# Fitting a minibinder to a thiamine phosphate synthase/TenI domain

The surface this binder covers is mostly loops, edged by stretches of helix, with charged side chains surrounding a small nonpolar patch of alanine, leucine and proline. It belongs to a thiamine phosphate synthase/TenI domain-containing protein from Actinomycetota.

Target sequence: MAPRLLVLTDRSQLPPGRSLVEQVSRCVDADARWVLLRERALPTPERTRLASELARLLHPVGGRLLVAAPDLGPGADGLHLRATDPPWTGRPLVVGRSVHDEAELRAAVAQGCDYVTLSPYAATASKPGYGPALGPAGLRRVLDAAPPDGTRVLALGGISPRNAAEAVAAGAHGVAVMGEVMRAGDPGSVIRDLLAALG

Starting minibinder, 86 residues: RRHYSDPRLRELLQSFEEFLRHAAKELENAAKAIEEQAQKIQDAGDGASAASFQRLEYLQRDYQDLQQEAAQDFQSRKSALAEFLA

All complexes here are computer models, and all binding outcomes are predictions drawn from them rather than measurements.

At the start, the binder's first helix lays Phe19 and His22 against target Pro43. Its second helix supplies most other contacts, including salt bridges from Asp73 to target Arg11 and from Arg77 to target Glu46. Each variant makes replacements in the best binder so far, called the parent, and is compared with it.

## Around target Arg11, Glu46 and His100

Q: To begin simply, what does Leu66Phe + Arg77Glu do to affinity?

A: It sharply reduces predicted affinity, and the parent stays. On the second helix, Leu66 rests against target Arg40 while Arg77 pairs with target Glu46. The variant cannot be placed reliably, so crowding by phenylalanine and repulsion between glutamates are only possible explanations.

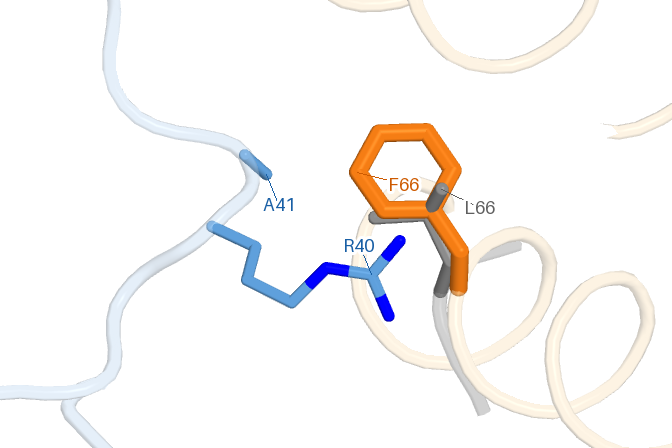
Leu66Phe near target Arg40 and Ala41, with the old side chain gray, the new one orange and target residues blue. These views use one predicted model apiece and draw its polar contacts as dashes; some don't hold up in repeat predictions, and the text doesn't count them.

Q: Does Glu18Asp + Asp73Met hold the target as well as before?

A: No, its predicted hold is much weaker, and it is dropped. In the parent, first-helix Glu18 lies against target Pro43 and Pro45, and Asp73 pairs with target Arg11. Aspartate shortens the reach at 18, and methionine cannot form a salt bridge. No dependable complex emerges to show which matters more.

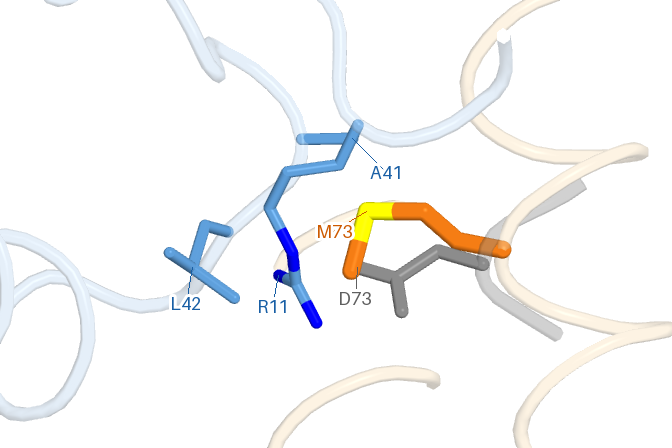
Asp73Met with target Arg11, Ala41 and Leu42.

Q: What verdict does Tyr58Ala + Gln72His earn?

A: Favourable: predicted binding goes up, and this becomes the parent. Alanine gives up the tyrosine's packing against target His100 and only grazes target Thr84, while histidine keeps the glutamine's contact with target Ser12. Between them, binder Leu66 gains contact with target Ala41, and binder Glu69 pairs with target Arg38, although binder Ser15 loses its hydrogen bond to target Glu46. Removing the bulky ring may let the helix settle differently, but neither replacement is tested alone.

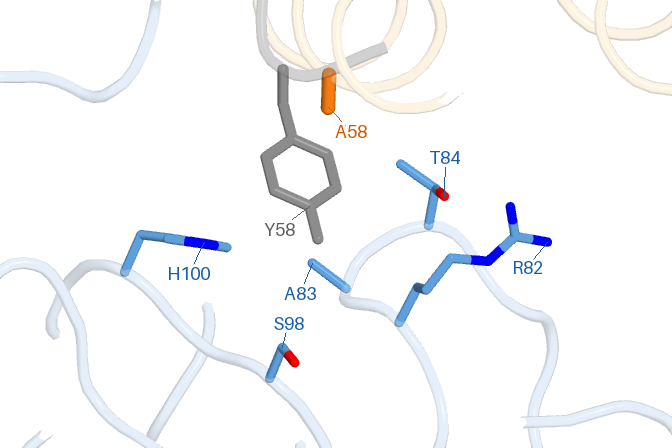
Tyr58Ala with target Arg82, Thr84 and His100.

Q: Could Glu18Tyr + Arg77Leu boost binding?

A: No, modelled binding falls steeply, so the parent stays. Where Glu18 only brushes target Pro43, tyrosine packs against it and hydrogen-bonds to target Glu46. Leucine, however, loses the arginine's salt bridge to that glutamate and finds no lasting partner. The new contacts may be too little compensation.

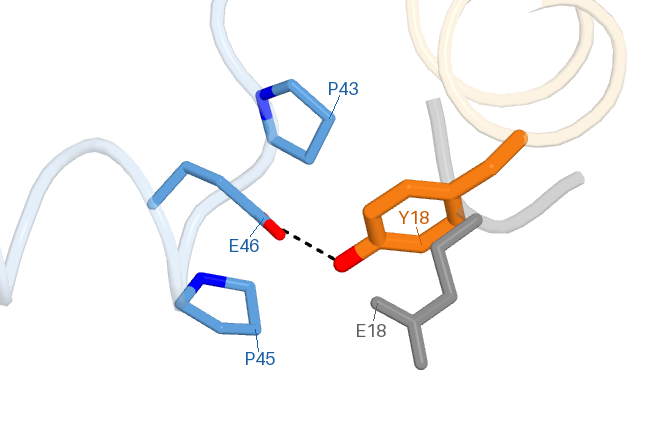
Glu18Tyr with target Pro43, Pro45 and Glu46.

## The target's Tyr130 and Arg40 loops

Q: True or false: Glu26Asp + Arg61Gly strengthens binding?

A: False; predicted binding gets far weaker, and both replacements are dropped. In the parent, first-helix Glu26 just reaches target Arg40, and second-helix Arg61 leans on target Tyr130. Glycine removes that side chain and may destabilize the helix, but the variant yields no trustworthy arrangement to inspect.

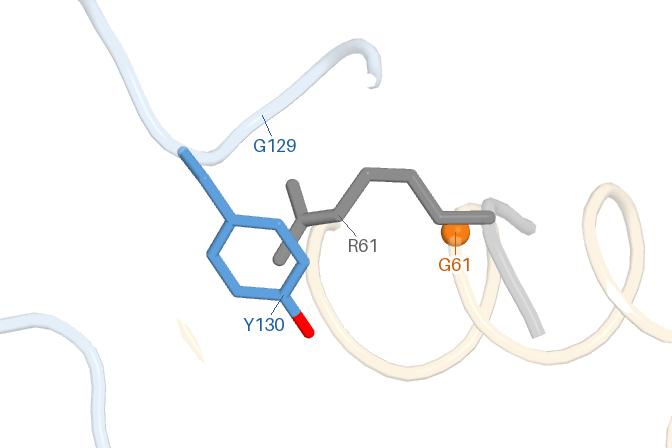
Arg61Gly with target Gly129 and Tyr130.

Q: Up, down or flat: binding after Arg61Phe + Arg77His?

A: Down in the prediction, leaving the parent in place. Phenylalanine keeps the contact with target Tyr130 and adds target Lys127 and Gly129. Histidine, shorter than arginine and usually neutral, loses the link to target Glu46, and binder Phe19 slips off target Pro43. Extra packing again seems unable to offset the losses.

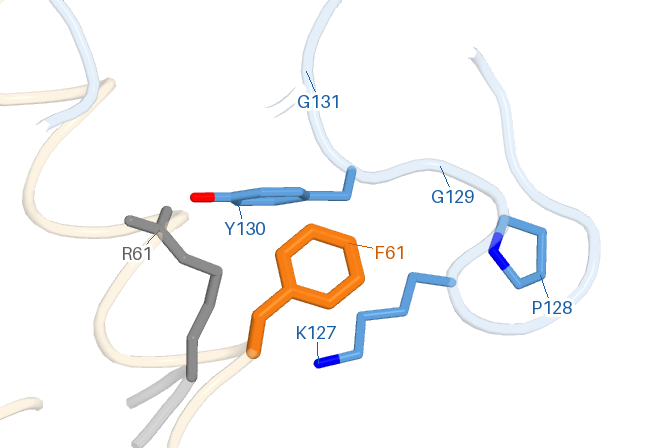
Arg61Phe with target residues Lys127 through Gly131.

Q: What does Arg61Ser + Asp73Ala do to affinity?

A: It reduces computed affinity, so the parent stays. Serine gives up packing against target Tyr130 and merely skims target Lys127. Alanine trades the salt bridge with target Arg11 for a faint touch on target Leu42. Either shortened side chain could account for the decline.

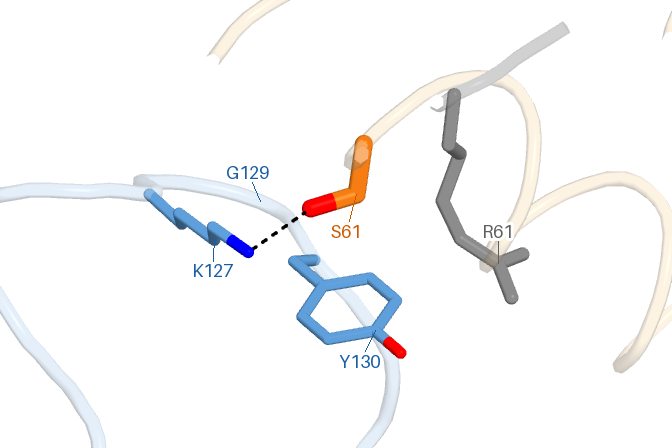
Arg61Ser with target Lys127, Gly129 and Tyr130.

Q: Does the Glu69Ala variant still hold on as well?

A: Yes, about as well in the model, though it is not carried forward. Second-helix Glu69 pairs with target Arg38 and hydrogen-bonds to the backbone of target Arg40, but also sits near negatively charged target Glu39. Alanine only grazes target Ala41. Losing attraction and repulsion together may roughly cancel out.

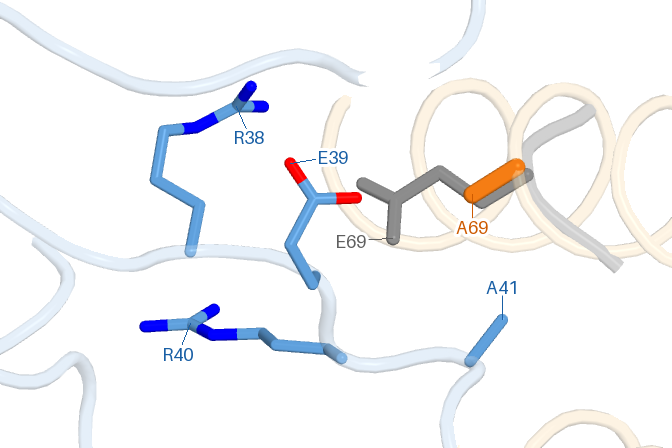
Glu69Ala with target Arg38, Glu39, Arg40 and Ala41.

## The two ends of the interface

Q: What is the verdict on Glu18Lys + Arg77Ser?

A: Unfavourable: predicted binding goes down, and the parent stays. Position 18 goes from brushing target Pro43 to forming a salt bridge with target Glu46, while serine at 77 loses its bridge to that same residue. Supplying the positive charge from the other helix appears to be an inadequate substitute.

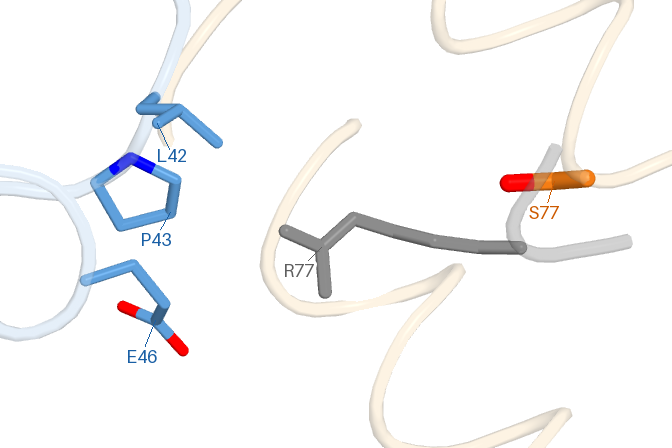
Arg77Ser with target Leu42, Pro43 and Glu46.

Q: Could Ala51His + Gln68Arg tighten the binder's grip?

A: Yes, predicted binding rises greatly, making this the parent. Neither original second-helix residue has a lasting target contact. His51 now hydrogen-bonds to target Asp101 and lies against target Ala103 and Glu104, while Arg68 lightly touches target Asp10 and Ser12. Histidine offers both a hydrogen-bond donor and a flat ring to this acidic edge, which plausibly helps, but the gain belongs to the pair.

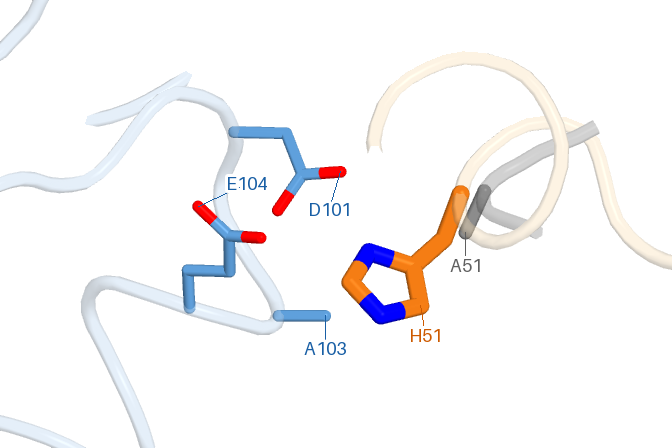
Ala51His with target Asp101, Ala103 and Glu104, the old binder overlaid on the new pose.

## The first helix beside target Pro43

Q: True or false: Phe19Gln strengthens binding?

A: False; modelled binding is much weaker, and phenylalanine stays. Its ring sits against target Pro43, which glutamine hardly reaches. Aromatic faces pack well on proline, so a flexible polar side chain probably suits this patch poorly.

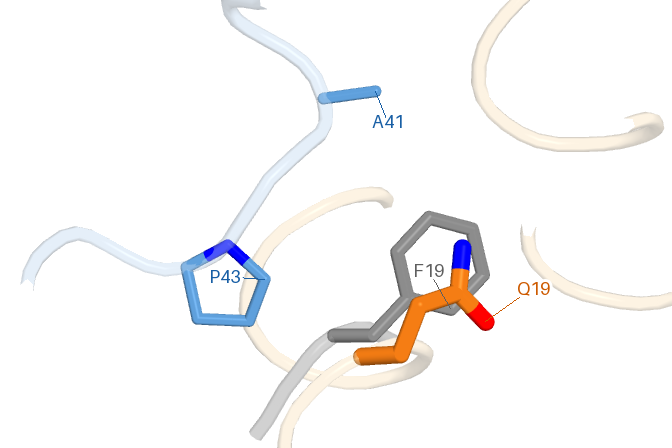
Phe19Gln with target Ala41 and Pro43.

Q: Is binding up, down or flat after Glu18Gln?

A: Flat, as predicted, and the parent is kept. Glutamine removes a negative charge near target Glu46 and makes only glancing contact with target Pro43. The repulsion it relieves apparently costs little.

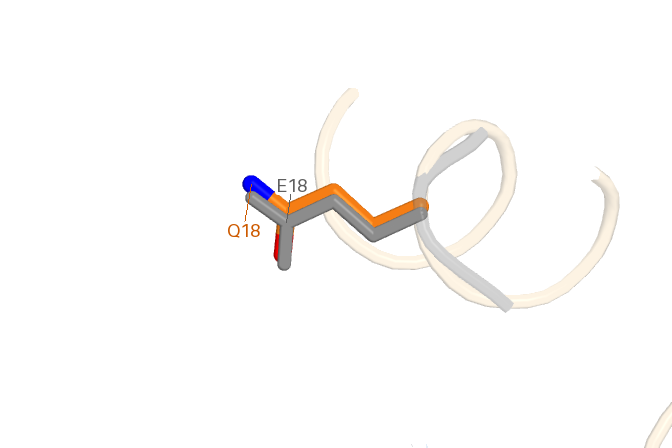
Glu18Gln, with no target residue close enough to be drawn.

## Along the second helix and back to target Pro43

Q: What happens to affinity with Asp65Asn?

A: Predicted affinity drops sharply, so aspartate stays. The similarly sized but neutral asparagine exchanges a salt bridge with target Lys127 for a hydrogen bond to target Tyr130. Farther away, binder His51 loses contacts with target Asp101 and Glu104, and binder Arg55 loses its salt bridge to target Glu104. Although new contacts form with target Thr84, the result suggests that this charge helps position the whole helix.

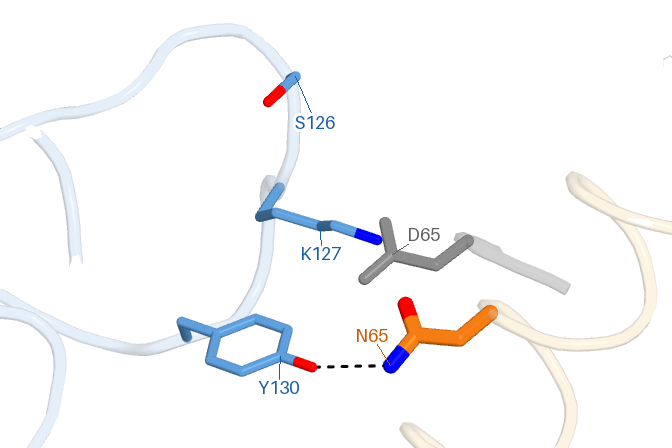
Asp65Asn with target Ser126, Lys127 and Tyr130.

Q: Does Gln54Ile hold the target as well as its parent?

A: Yes, and even better in the prediction, so it becomes the parent. Glutamine lies against target His100 and hydrogen-bonds to target Asp101; isoleucine packs against both. A snug nonpolar fit may be worth more here than a hydrogen bond that competes with water. The gain comes even though binder Arg61 loses contact with target Tyr130.

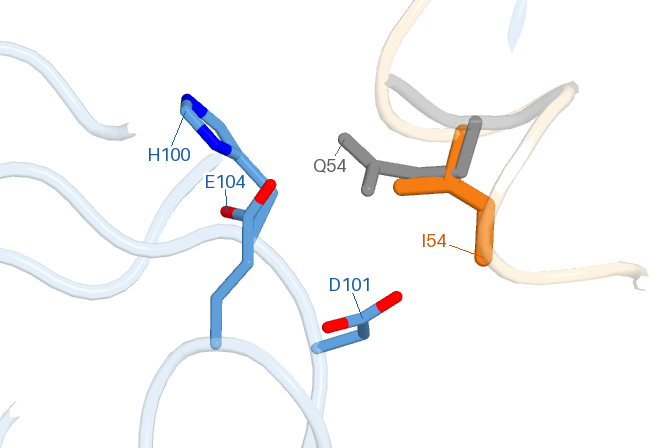
Gln54Ile with target His100, Asp101 and Glu104.

Q: How would you judge Glu57Asn?

A: Neutral: computed binding is flat, and the parent stays. The shorter asparagine gives up the glutamate's packing against target Tyr130 and just reaches target Gly131. Binder Arg61 regains contact with that tyrosine, perhaps making up the difference.

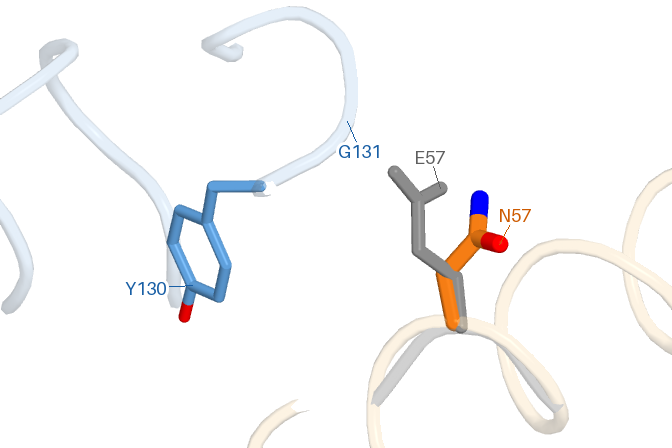
Glu57Asn with target Tyr130 and Gly131.

Q: Could Ala70Leu boost binding?

A: No, binding is expected to stay level, and alanine is retained. Leucine turns a marginal touch on target Ala41 into proper packing, and binder Asp62 gains a salt bridge with target Arg40. But binder Leu66 loses its contact with target Ala41, so the added bulk may mostly redistribute the packing.

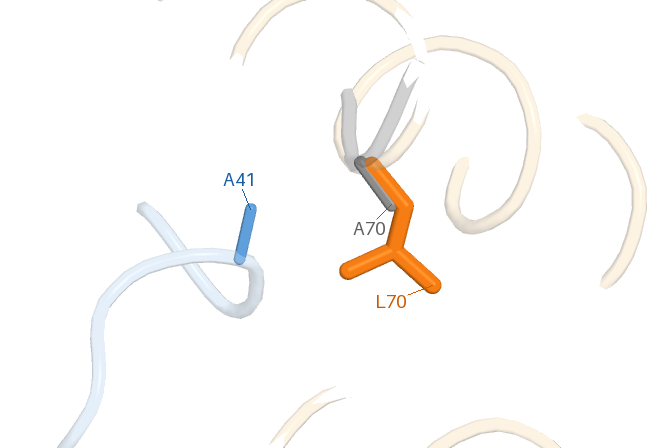
Ala70Leu with target Ala41.

Q: True or false: Phe19Leu + Gln64Val strengthens binding?

A: False; predicted binding gets weaker, and the parent stays. In this parent, Phe19 only skims target Ala41 and Pro43, whereas leucine packs against the proline. Position 64 has no lasting target contact either way. Binder Ile54 loses contact with target Asp101, and binder Glu69 comes near like-charged target Glu39. Contacts at the replaced positions do not explain the decline; loss of the ring or valine's poor fit to helices might contribute.

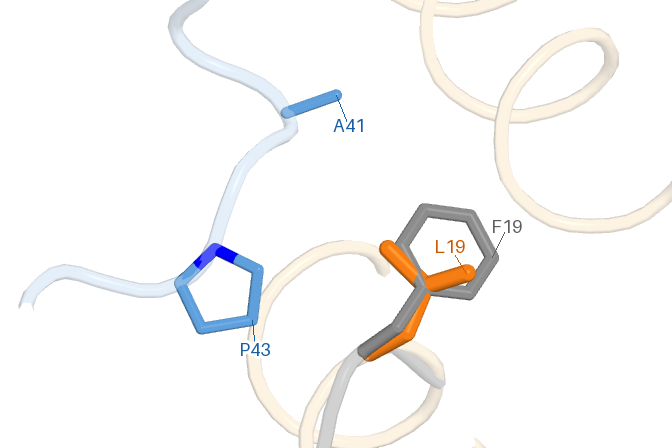
Phe19Leu with target Ala41 and Pro43.

## The whole interface

The best design carries Ala51His + Gln54Ile + Tyr58Ala + Gln68Arg + Gln72His. It has a confidently modelled interface and is predicted to bind far better than the starting design.

Final sequence: RRHYSDPRLRELLQSFEEFLRHAAKELENAAKAIEEQAQKIQDAGDGASAHSFIRLEALQRDYQDLQREAAHDFQSRKSALAEFLA

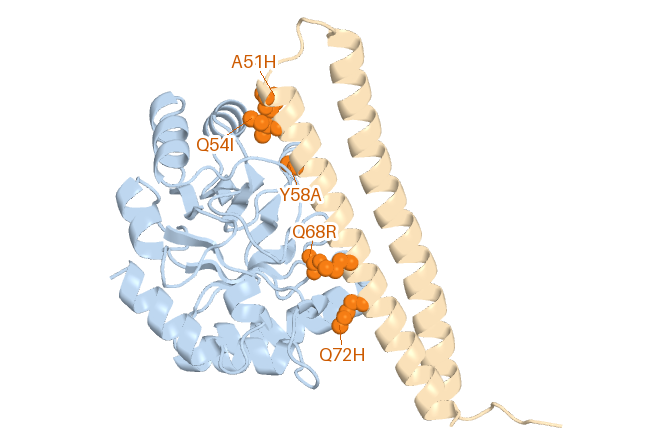
The final complex, with the target pale blue, the binder pale orange and side chains that differ from the start as orange spheres.

The predictions favour a second helix that grips at both ends. At one end, His51 and nonpolar Ile54 cover the target's His100 to Glu104 stretch, with Arg55 pairing with target Glu104 and a small alanine at 58. Toward the other, Arg68 pairs with target Asp10 in the final model, and His72 hydrogen-bonds to the backbone of target Arg11. Of the retained replacements, only Gln54Ile is tested alone.

They also favour complementary charges: binder Asp65 for target Lys127, binder Asp73 for target Arg11, and binder Arg77 for target Glu46. A single replacement supports Asp65, although its bridge is not among the final model's contacts. Every variant changing 73 or 77 fares worse, as does every one changing Arg61, but each includes a second replacement. On the first helix, the models favour aromatic Phe19 near target Pro43, while His22, never varied, hydrogen-bonds to the target backbone.

Binder positions 18, 57, 69 and 70 each tolerate a replacement without predicted benefit. The changes to avoid are neutralizing Asp65, making position 19 polar, and giving up the salt bridges at 73 and 77, even in exchange for more packing elsewhere.